Student: The target is tubulin polymerization-promoting protein family member 3: MAENSDITSLEDSFRKFAIYGDTKATGQEMTGKNWSKLCKDCKVNDGKAITGTDVDIVFSKVKAKSARVITYEEFTKALEELSAKRFKGKSKEEAYEAICKLVAGKEPVSAGITV

The starting nanobody, numbered sequentially along its chain, is: EVQLVESGGGVVQPGGSLRLSCAASGFTFYRYYMHWVRQAPGKGPEWVSSILMFSHTIKYADSVKGRFTISRDNSKNTLYLQMNSLRPEDTALYYCARTLYYLSRSELESGYFDYSSQGTLVTVSS

In silico complex, binder last:
């Protein structure tokens, strides 16, 4: 097993979702639409502890004031903020680790629909 | 304000040991990868060791493997470097640095860090 696979997988997942559906995207910034898709596809939004409303609120909270996108740094802050609610009963560090593991190694579910 | 403050440097004889500490403040320590870098007089920076945010991945430069141990205590926001079996060629300014991204070995050796401390001098001599 590669020594650093879980780390590169988080950054890689960010880039894959950031470019989803946009051939002009560079992967350096993520739209609110693709952030919401990431949270759904990766089960950060589980429909119980975290809902789509929570996901939208945290995006607005971490983005730059007049921006419509988030950077990777802002994305990590958003995951940290959701982690406490998603994994109640864990320490801040353990919750952040758990939410990062949900996202690492994931790719957008394509529009081609899986059954 | 981000701060990284080292301590534990000094003069030691060959074969001796030192423990460096790097106290972090002004940021969420457990979200960041932490690194030790050294710079010998007249040379460029040399990456020494890295520890990722949850201690799952620890890496060492070949020149220090088996002699140095990196660790972190996220509850105390502190990074450590235990240096054993010190040699004269370990003499350098040692500083700690943080990154949010994974960096390749060549990127680490090029000194690409989000923030770096000022450093503490380690001198290994008789």
């Amino acid at each position: 097993m590669a020594e650093n696979s879980d780390i590169t997988s988080l950054e890689d997942s960010f880039r894959k979702f950031a470019i989803y559906g946009d051939t002009k995207a560079t992967g350096q910034e993520m739209t609110g639409k693709n952030w919401s898709k990431l949270c759904k596809d990766c089960k950060v939004n589980d429909g119980k502890a975290i809902t789509g409303t929570d996901v939208d609120i945290v995006f607005s909270k971490v983005k730059a004031k007049s921006a419509r996108v988030i950077t990777y740094e802002e994305f990590t802050k958003a995951l940290e903020e959701l982690s406490a609610k998603r994994f109640k009963g864990k320490s801040k560090e353990e919750a952040y680790e758990a939410i990062c593991k949900l996202v690492a190694g994931k790719e957008p579910v394509s529009a081609g629909i899986t059954v | 304000e981000v701060q990284l403050v080292e301590s534990g440097g000094g003069v030691v004889q060959p074969g001796g040991s030192l423990r460096l500490s790097c106290a972090a403040s002004g940021f969420t320590f457990y979200r960041y990868y932490m690194h030790w870098v050294r710079q010998a007089p007249g040379k460029g920076p040399e990456w020494v060791s890295s520890i990722l945010m949850f201690s799952h991945t620890i890496k060492y430069a070949d020149s220090v493997k088996g002699r140095f141990t990196i660790s972190r205590d996220n509850s105390k926001n502190t990074l450590y470097l235990q240096m054993n079996s010190l040699r004269p060629e370990d003499t350098a300014l040692y500083y700690c640095a943080r990154t949010l991204y994974y960096l390749s070995r060549s990127e680490l050796e090029s000194g690409y860090f989000d923030y770096s401390s000022q450093g503490t001098l380690v001198t290994v001599s008789s």

All structures and binding effects here are computed, not measured.

The first candidate carries Y30W, F54H and L100G. Binder Y30 touches target E80, K92, E93 and Y96, F54 meets target Y96 and E97, and L100 meets target Y72 and E73. Is binding unchanged?

Tutor: No, predicted binding drops sharply, and no reliable pose emerges. Three contact residues change together, so none can be blamed alone.

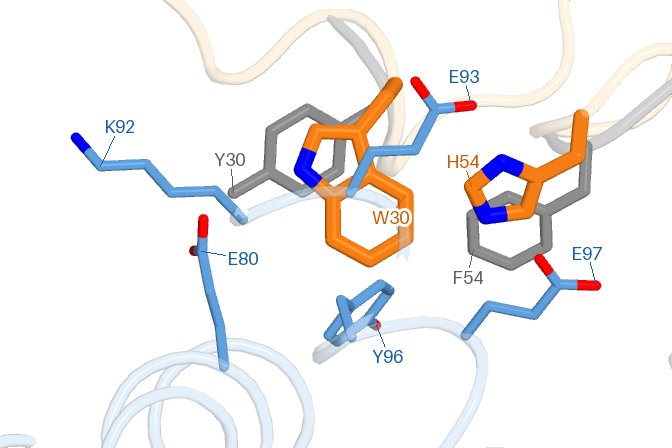
Y30W and F54H overlaid on the parent's pose near target E80, Y96 and E97, with old side chains gray, new ones orange and target residues blue. In every panel, a dashed line is a polar contact in that particular model; the discussion ignores those that don't recur across predictions.

Student: How do I58Y, K59Q and Y102E change binding? Only Y102 has steady contacts, touching target T8 and making a backbone hydrogen bond to E11.

Tutor: They erode predicted binding and leave the pose uncertain. A glutamate near target E11 may be repelled, though that mutation isn't isolated.

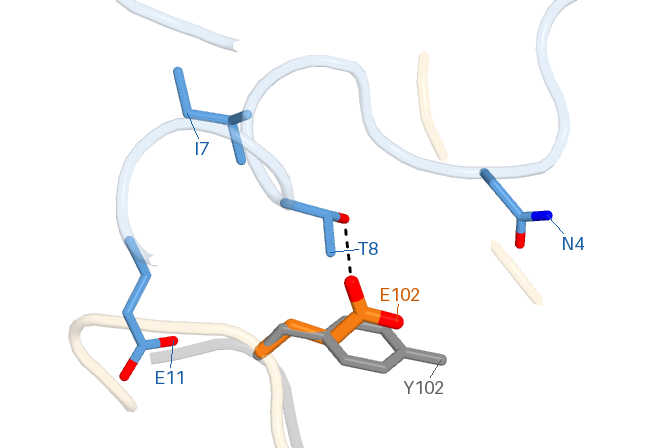
Y102E near target I7, T8 and E11.

Student: Would Y30F hurt? It removes the hydroxyl that hydrogen-bonds to target E80.

Tutor: No, it's actually predicted to help, and this becomes the parent. The ring still meets target E80, K92, E93 and Y96, while binder R31 gains packing against target T76. The ring seems to matter more than its hydroxyl.

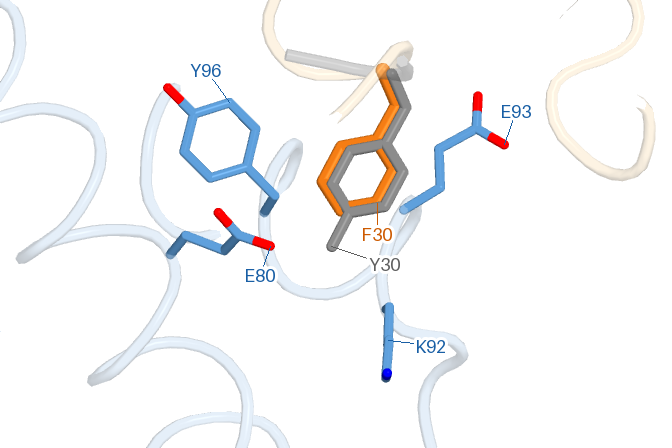
Y30F among target E80, K92, E93 and Y96.

Student: Do F30R, R31Y and M53W leave binding unchanged? Besides that ring, they replace R31, which hydrogen-bonds to target T76 and salt-bridges to E80, and M53, which lies against target Y96 and C100.

Tutor: No, modelled binding falls steeply, with no dependable pose. Losing both the ring and the salt bridge is a plausible cause.

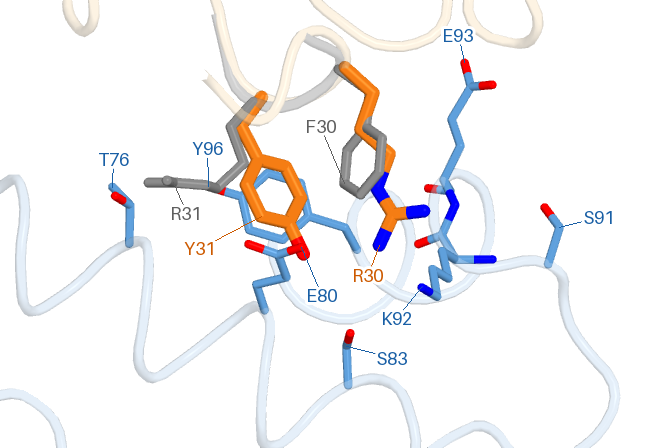
R31Y and F30R overlaid on the parent's pose near target T76, E80 and Y96.

Student: What do M53I, K59L and Y101I do? M53 meets target Y96 and C100, K59 grazes target E3 and I7, and Y101 rests against target E11 and Y72.

Tutor: They boost predicted binding, and all three carry forward. I101 keeps both contacts, I53 only brushes target Y96, and L59 has no steady partner. Binder R31 also reaches target K77, but the contacts don't clearly explain the gain.

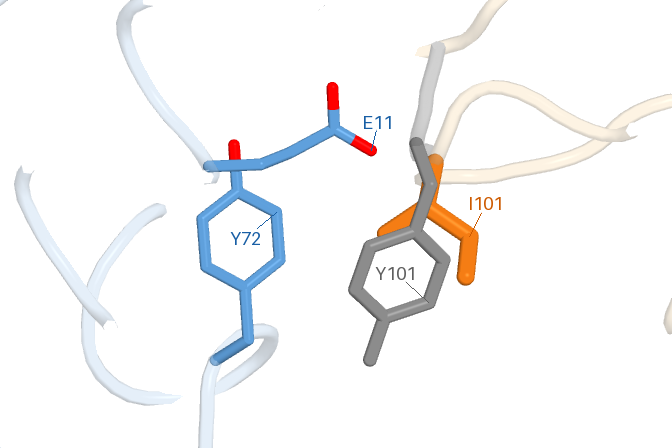
Y101I beside target E11 and Y72.

Student: Would I101R hurt, given that the isoleucine sits against target E11 and Y72?

Tutor: Yes, it's predicted to hurt. Arginine keeps both contacts and adds a salt bridge to E11, but binder Y33 trades its hydrogen bond to target I7's backbone for packing. Perhaps the exposed salt bridge doesn't repay that shift in this parent.

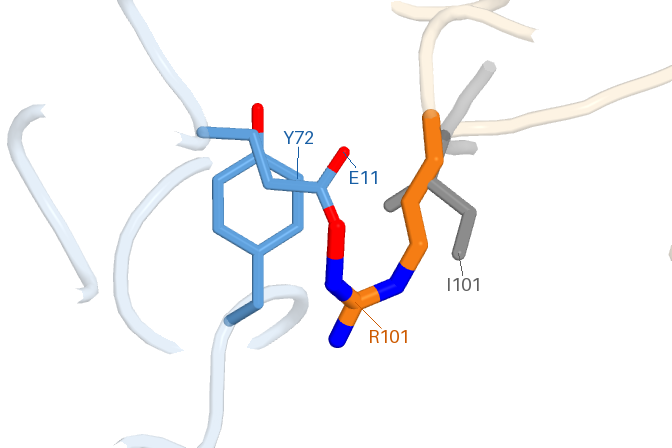
I101R beside target E11 and Y72.

Student: Do L52N, F54V and Y102L leave binding as it is? L52 touches target I7, F54 meets target E97 and C100, and Y102 contacts target I7, T8 and E11.

Tutor: No, computed binding goes far down, and the binder can't be placed reliably. Shrinking two aromatics and making a leucine polar probably removes too much hydrophobic surface.

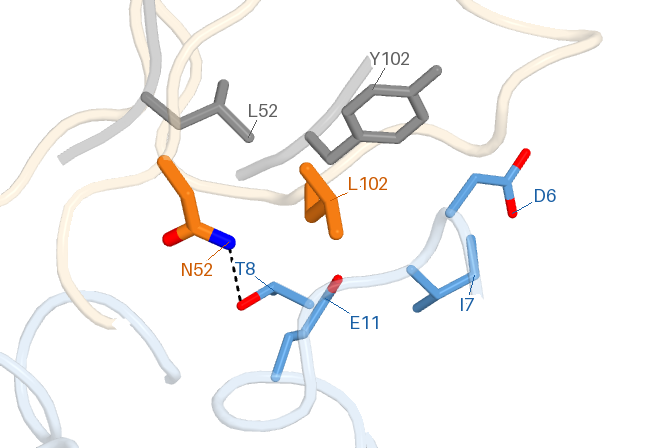
Y102L and L52N near target I7, T8 and E11.

Student: How does L52E alone change binding, replacing the leucine against target I7?

Tutor: It erodes predicted binding. Glutamate only skims target I7, binder Y102 loses contact with that residue, and binder Y33 loses its hydrogen bond there. Despite some new packing, the hold on this loop seems looser in this parent.

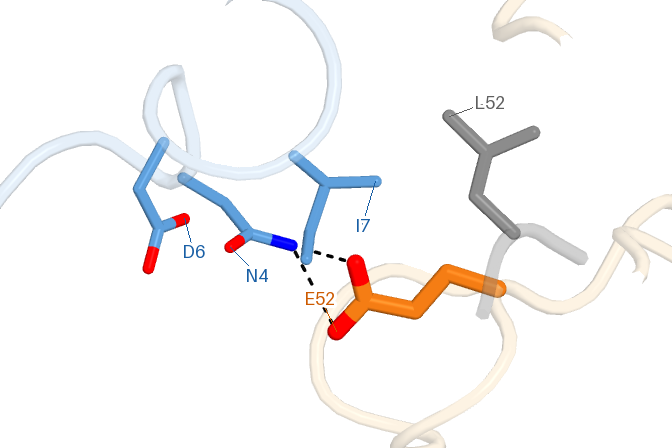
L52E near target N4, D6 and I7.

Student: Would F54Y, I101K and Y102L hurt? The old residues meet target E97 and C100, E11 and Y72, and I7, T8 and E11, respectively.

Tutor: Yes, they're expected to hurt. K101 salt-bridges to target E11, but Y54 hardly reaches target E97, and L102 keeps only target I7. Binder Y33 and N74 also lose hydrogen bonds, so the losses probably outweigh the gains.

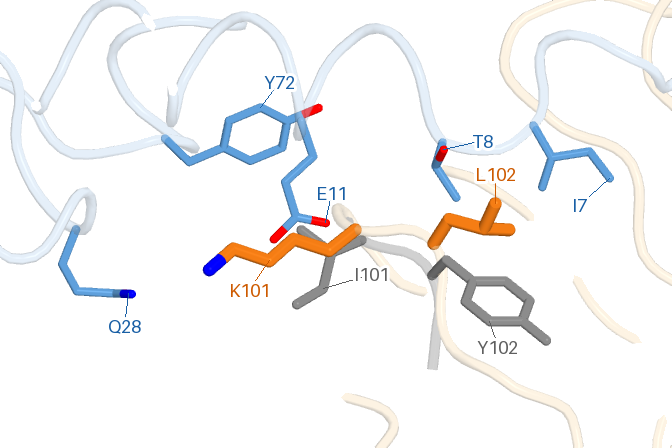
Y102L and I101K near target I7, T8, E11 and Y72.

Student: Is binding unchanged by Y33R, L52T and F54Y? Y33 hydrogen-bonds to target E11 and the I7 backbone, L52 touches target I7, and F54 meets target E97 and C100.

Tutor: No, predicted binding is much weaker, with no trustworthy pose. Disturbing two neighbors of target I7 may contribute, as may F54Y.

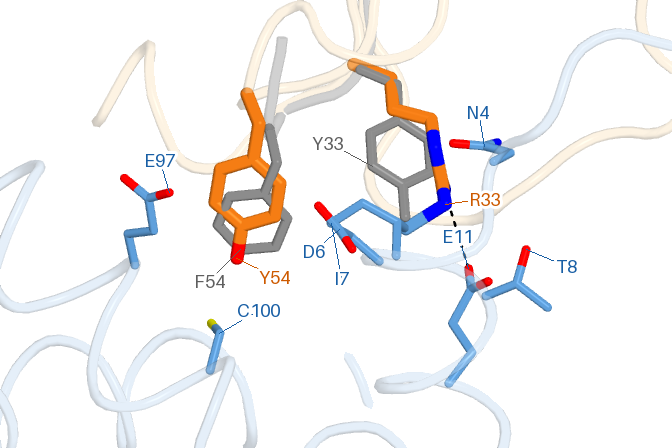
F54Y and Y33R near target I7, E11, E97 and C100.

Student: What do L52E, I53L and I101R do together? L52 touches target I7, I53 grazes target Y96, and I101 meets target E11 and Y72.

Tutor: They boost predicted binding, giving a new parent. R101 salt-bridges to target E11. Binder E52 and F54 lie against target I7 and L53 brushes it, although binder Y33 and Y102 lose hydrogen bonds. L52E and I101R each lose alone, so context matters. Perhaps L53 lets the loop settle differently, but I53L is never tested alone.

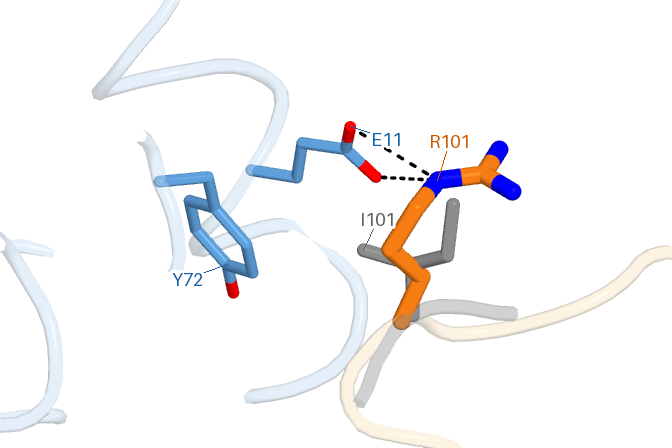
I101R beside target E11 and Y72.

Student: Would T28L, R31K and Y33D hurt? T28 hydrogen-bonds to target E80, R31 engages target T76, K77, E80 and Y96, and Y33 skims target I7 and T8.

Tutor: Yes, they're predicted to hurt badly. L28 loses the hydrogen bond, K31 keeps the salt bridge but packs less widely, and D33 has no steady contact. Binder H56 also loses its bond to target E97. These losses may add up.

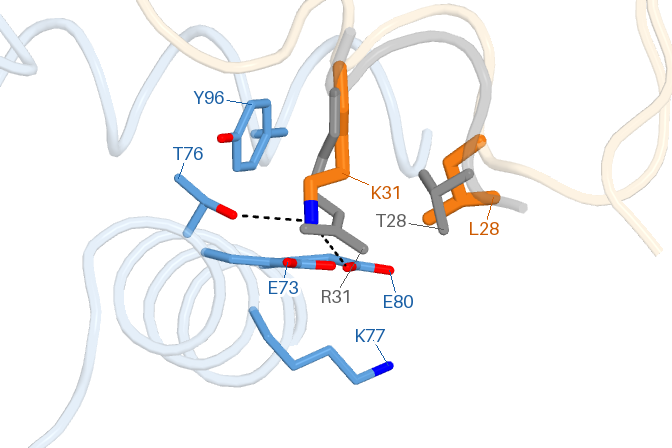
R31K and T28L near target T76, K77, E80 and Y96.

Student: Do E52L, L53I and L100Y leave binding unchanged? E52 touches target I7, L53 brushes target I7 and Y96, and L100 sits against target Y72, E73 and T76.

Tutor: No, modelled binding drops sharply. Y100 misses target T76, binder R101 loses its salt bridge, and binder D114 lies near the like-charged target E73. Tyrosine may be too bulky, but the two reversions also restore the weaker I101R candidate's background.

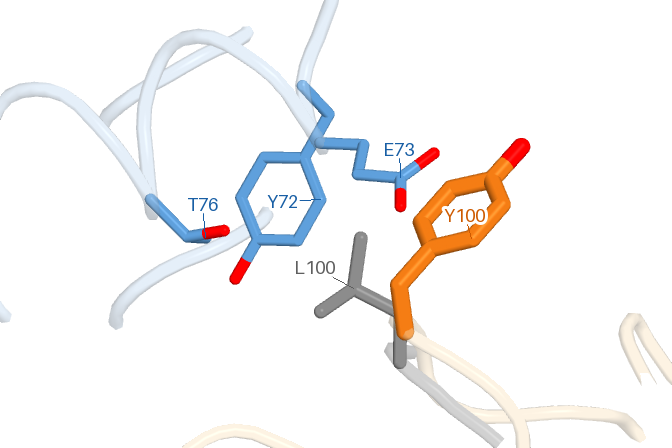
L100Y beside target Y72, E73 and T76.

Student: How do R31L, F54K and R101H change binding? The arginines salt-bridge to target E80 and E11, and F54 touches target I7, E93, Y96 and E97.

Tutor: They severely erode predicted binding, leaving no convincing pose. Giving up both charge pairs and an aromatic contact is the likely cause.

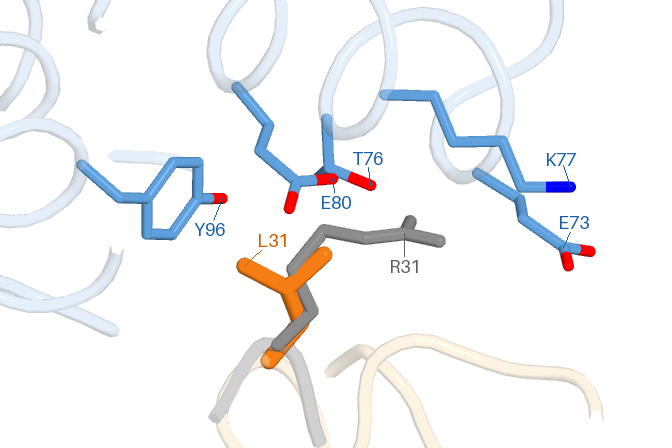
R31L near target T76, K77, E80 and Y96.

Student: Would R31I, E52D and Y102T hurt? R31 bonds to target T76 and E80, E52 touches target I7, and Y102 touches target T8.

Tutor: Yes, a large loss is predicted, and the pose is unresolved. Isoleucine can't make arginine's polar bonds, though the other mutations may contribute.

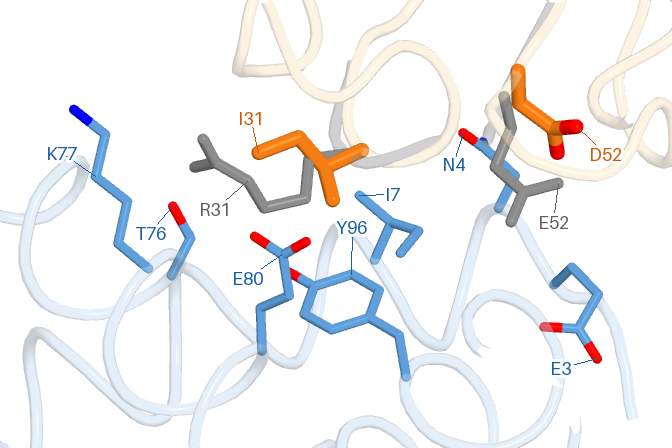
R31I and E52D near target I7, T76 and E80.

Student: Does F30N leave binding unchanged? The ring rests against target K92, E93 and Y96.

Tutor: No, computed binding falls steeply, without a reliable pose. A small polar side chain probably can't replace the ring's packing against target Y96 and the carbon stretches of K92 and E93.

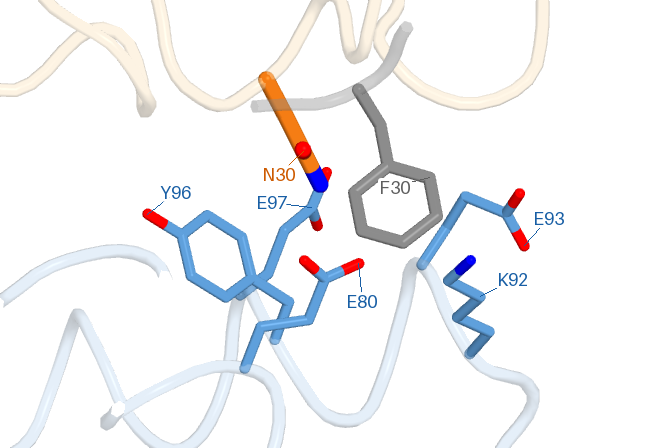
F30N near target K92, E93 and Y96.

Student: Which candidate comes out best overall?

Tutor: The one that combines L52E, I53L and I101R. It differs from the start by Y30F, L52E, M53L, K59L and Y101R, and is predicted to bind far better, with a confidently modelled interface: EVQLVESGGGVVQPGGSLRLSCAASGFTFFRYYMHWVRQAPGKGPEWVSSIELFSHTILYADSVKGRFTISRDNSKNTLYLQMNSLRPEDTALYYCARTLRYLSRSELESGYFDYSSQGTLVTVSS

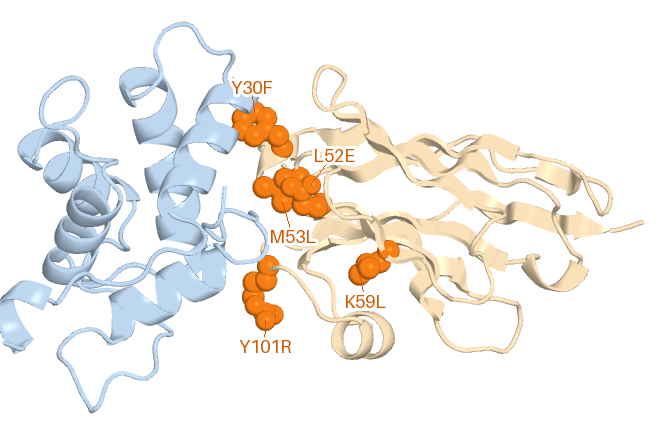
The final complex, with the target pale blue, the binder pale orange and side chains that differ from the start as orange spheres.

Student: So what does this target want from a binder?

Tutor: The predictions favor hydrophobic packing flanked by polar partners for the target's glutamates. The clearest case is binder position 30, where phenylalanine beats tyrosine and far outdoes asparagine. Binder F54 and L100 supply further packing, Y102 touches target T8, and R31 engages target T76 and E80, though these positions change only in combinations. Binder T28, H56 and N74 hydrogen-bond to target E80, E97 and E93, respectively.

The predictions favor binder E52, L53 and R101 as a set, since neither charged residue helps alone. They disfavor a small polar residue at position 30, and combinations that replace R31, F54, L100 or Y102. A new salt bridge by itself doesn't guarantee better predicted binding.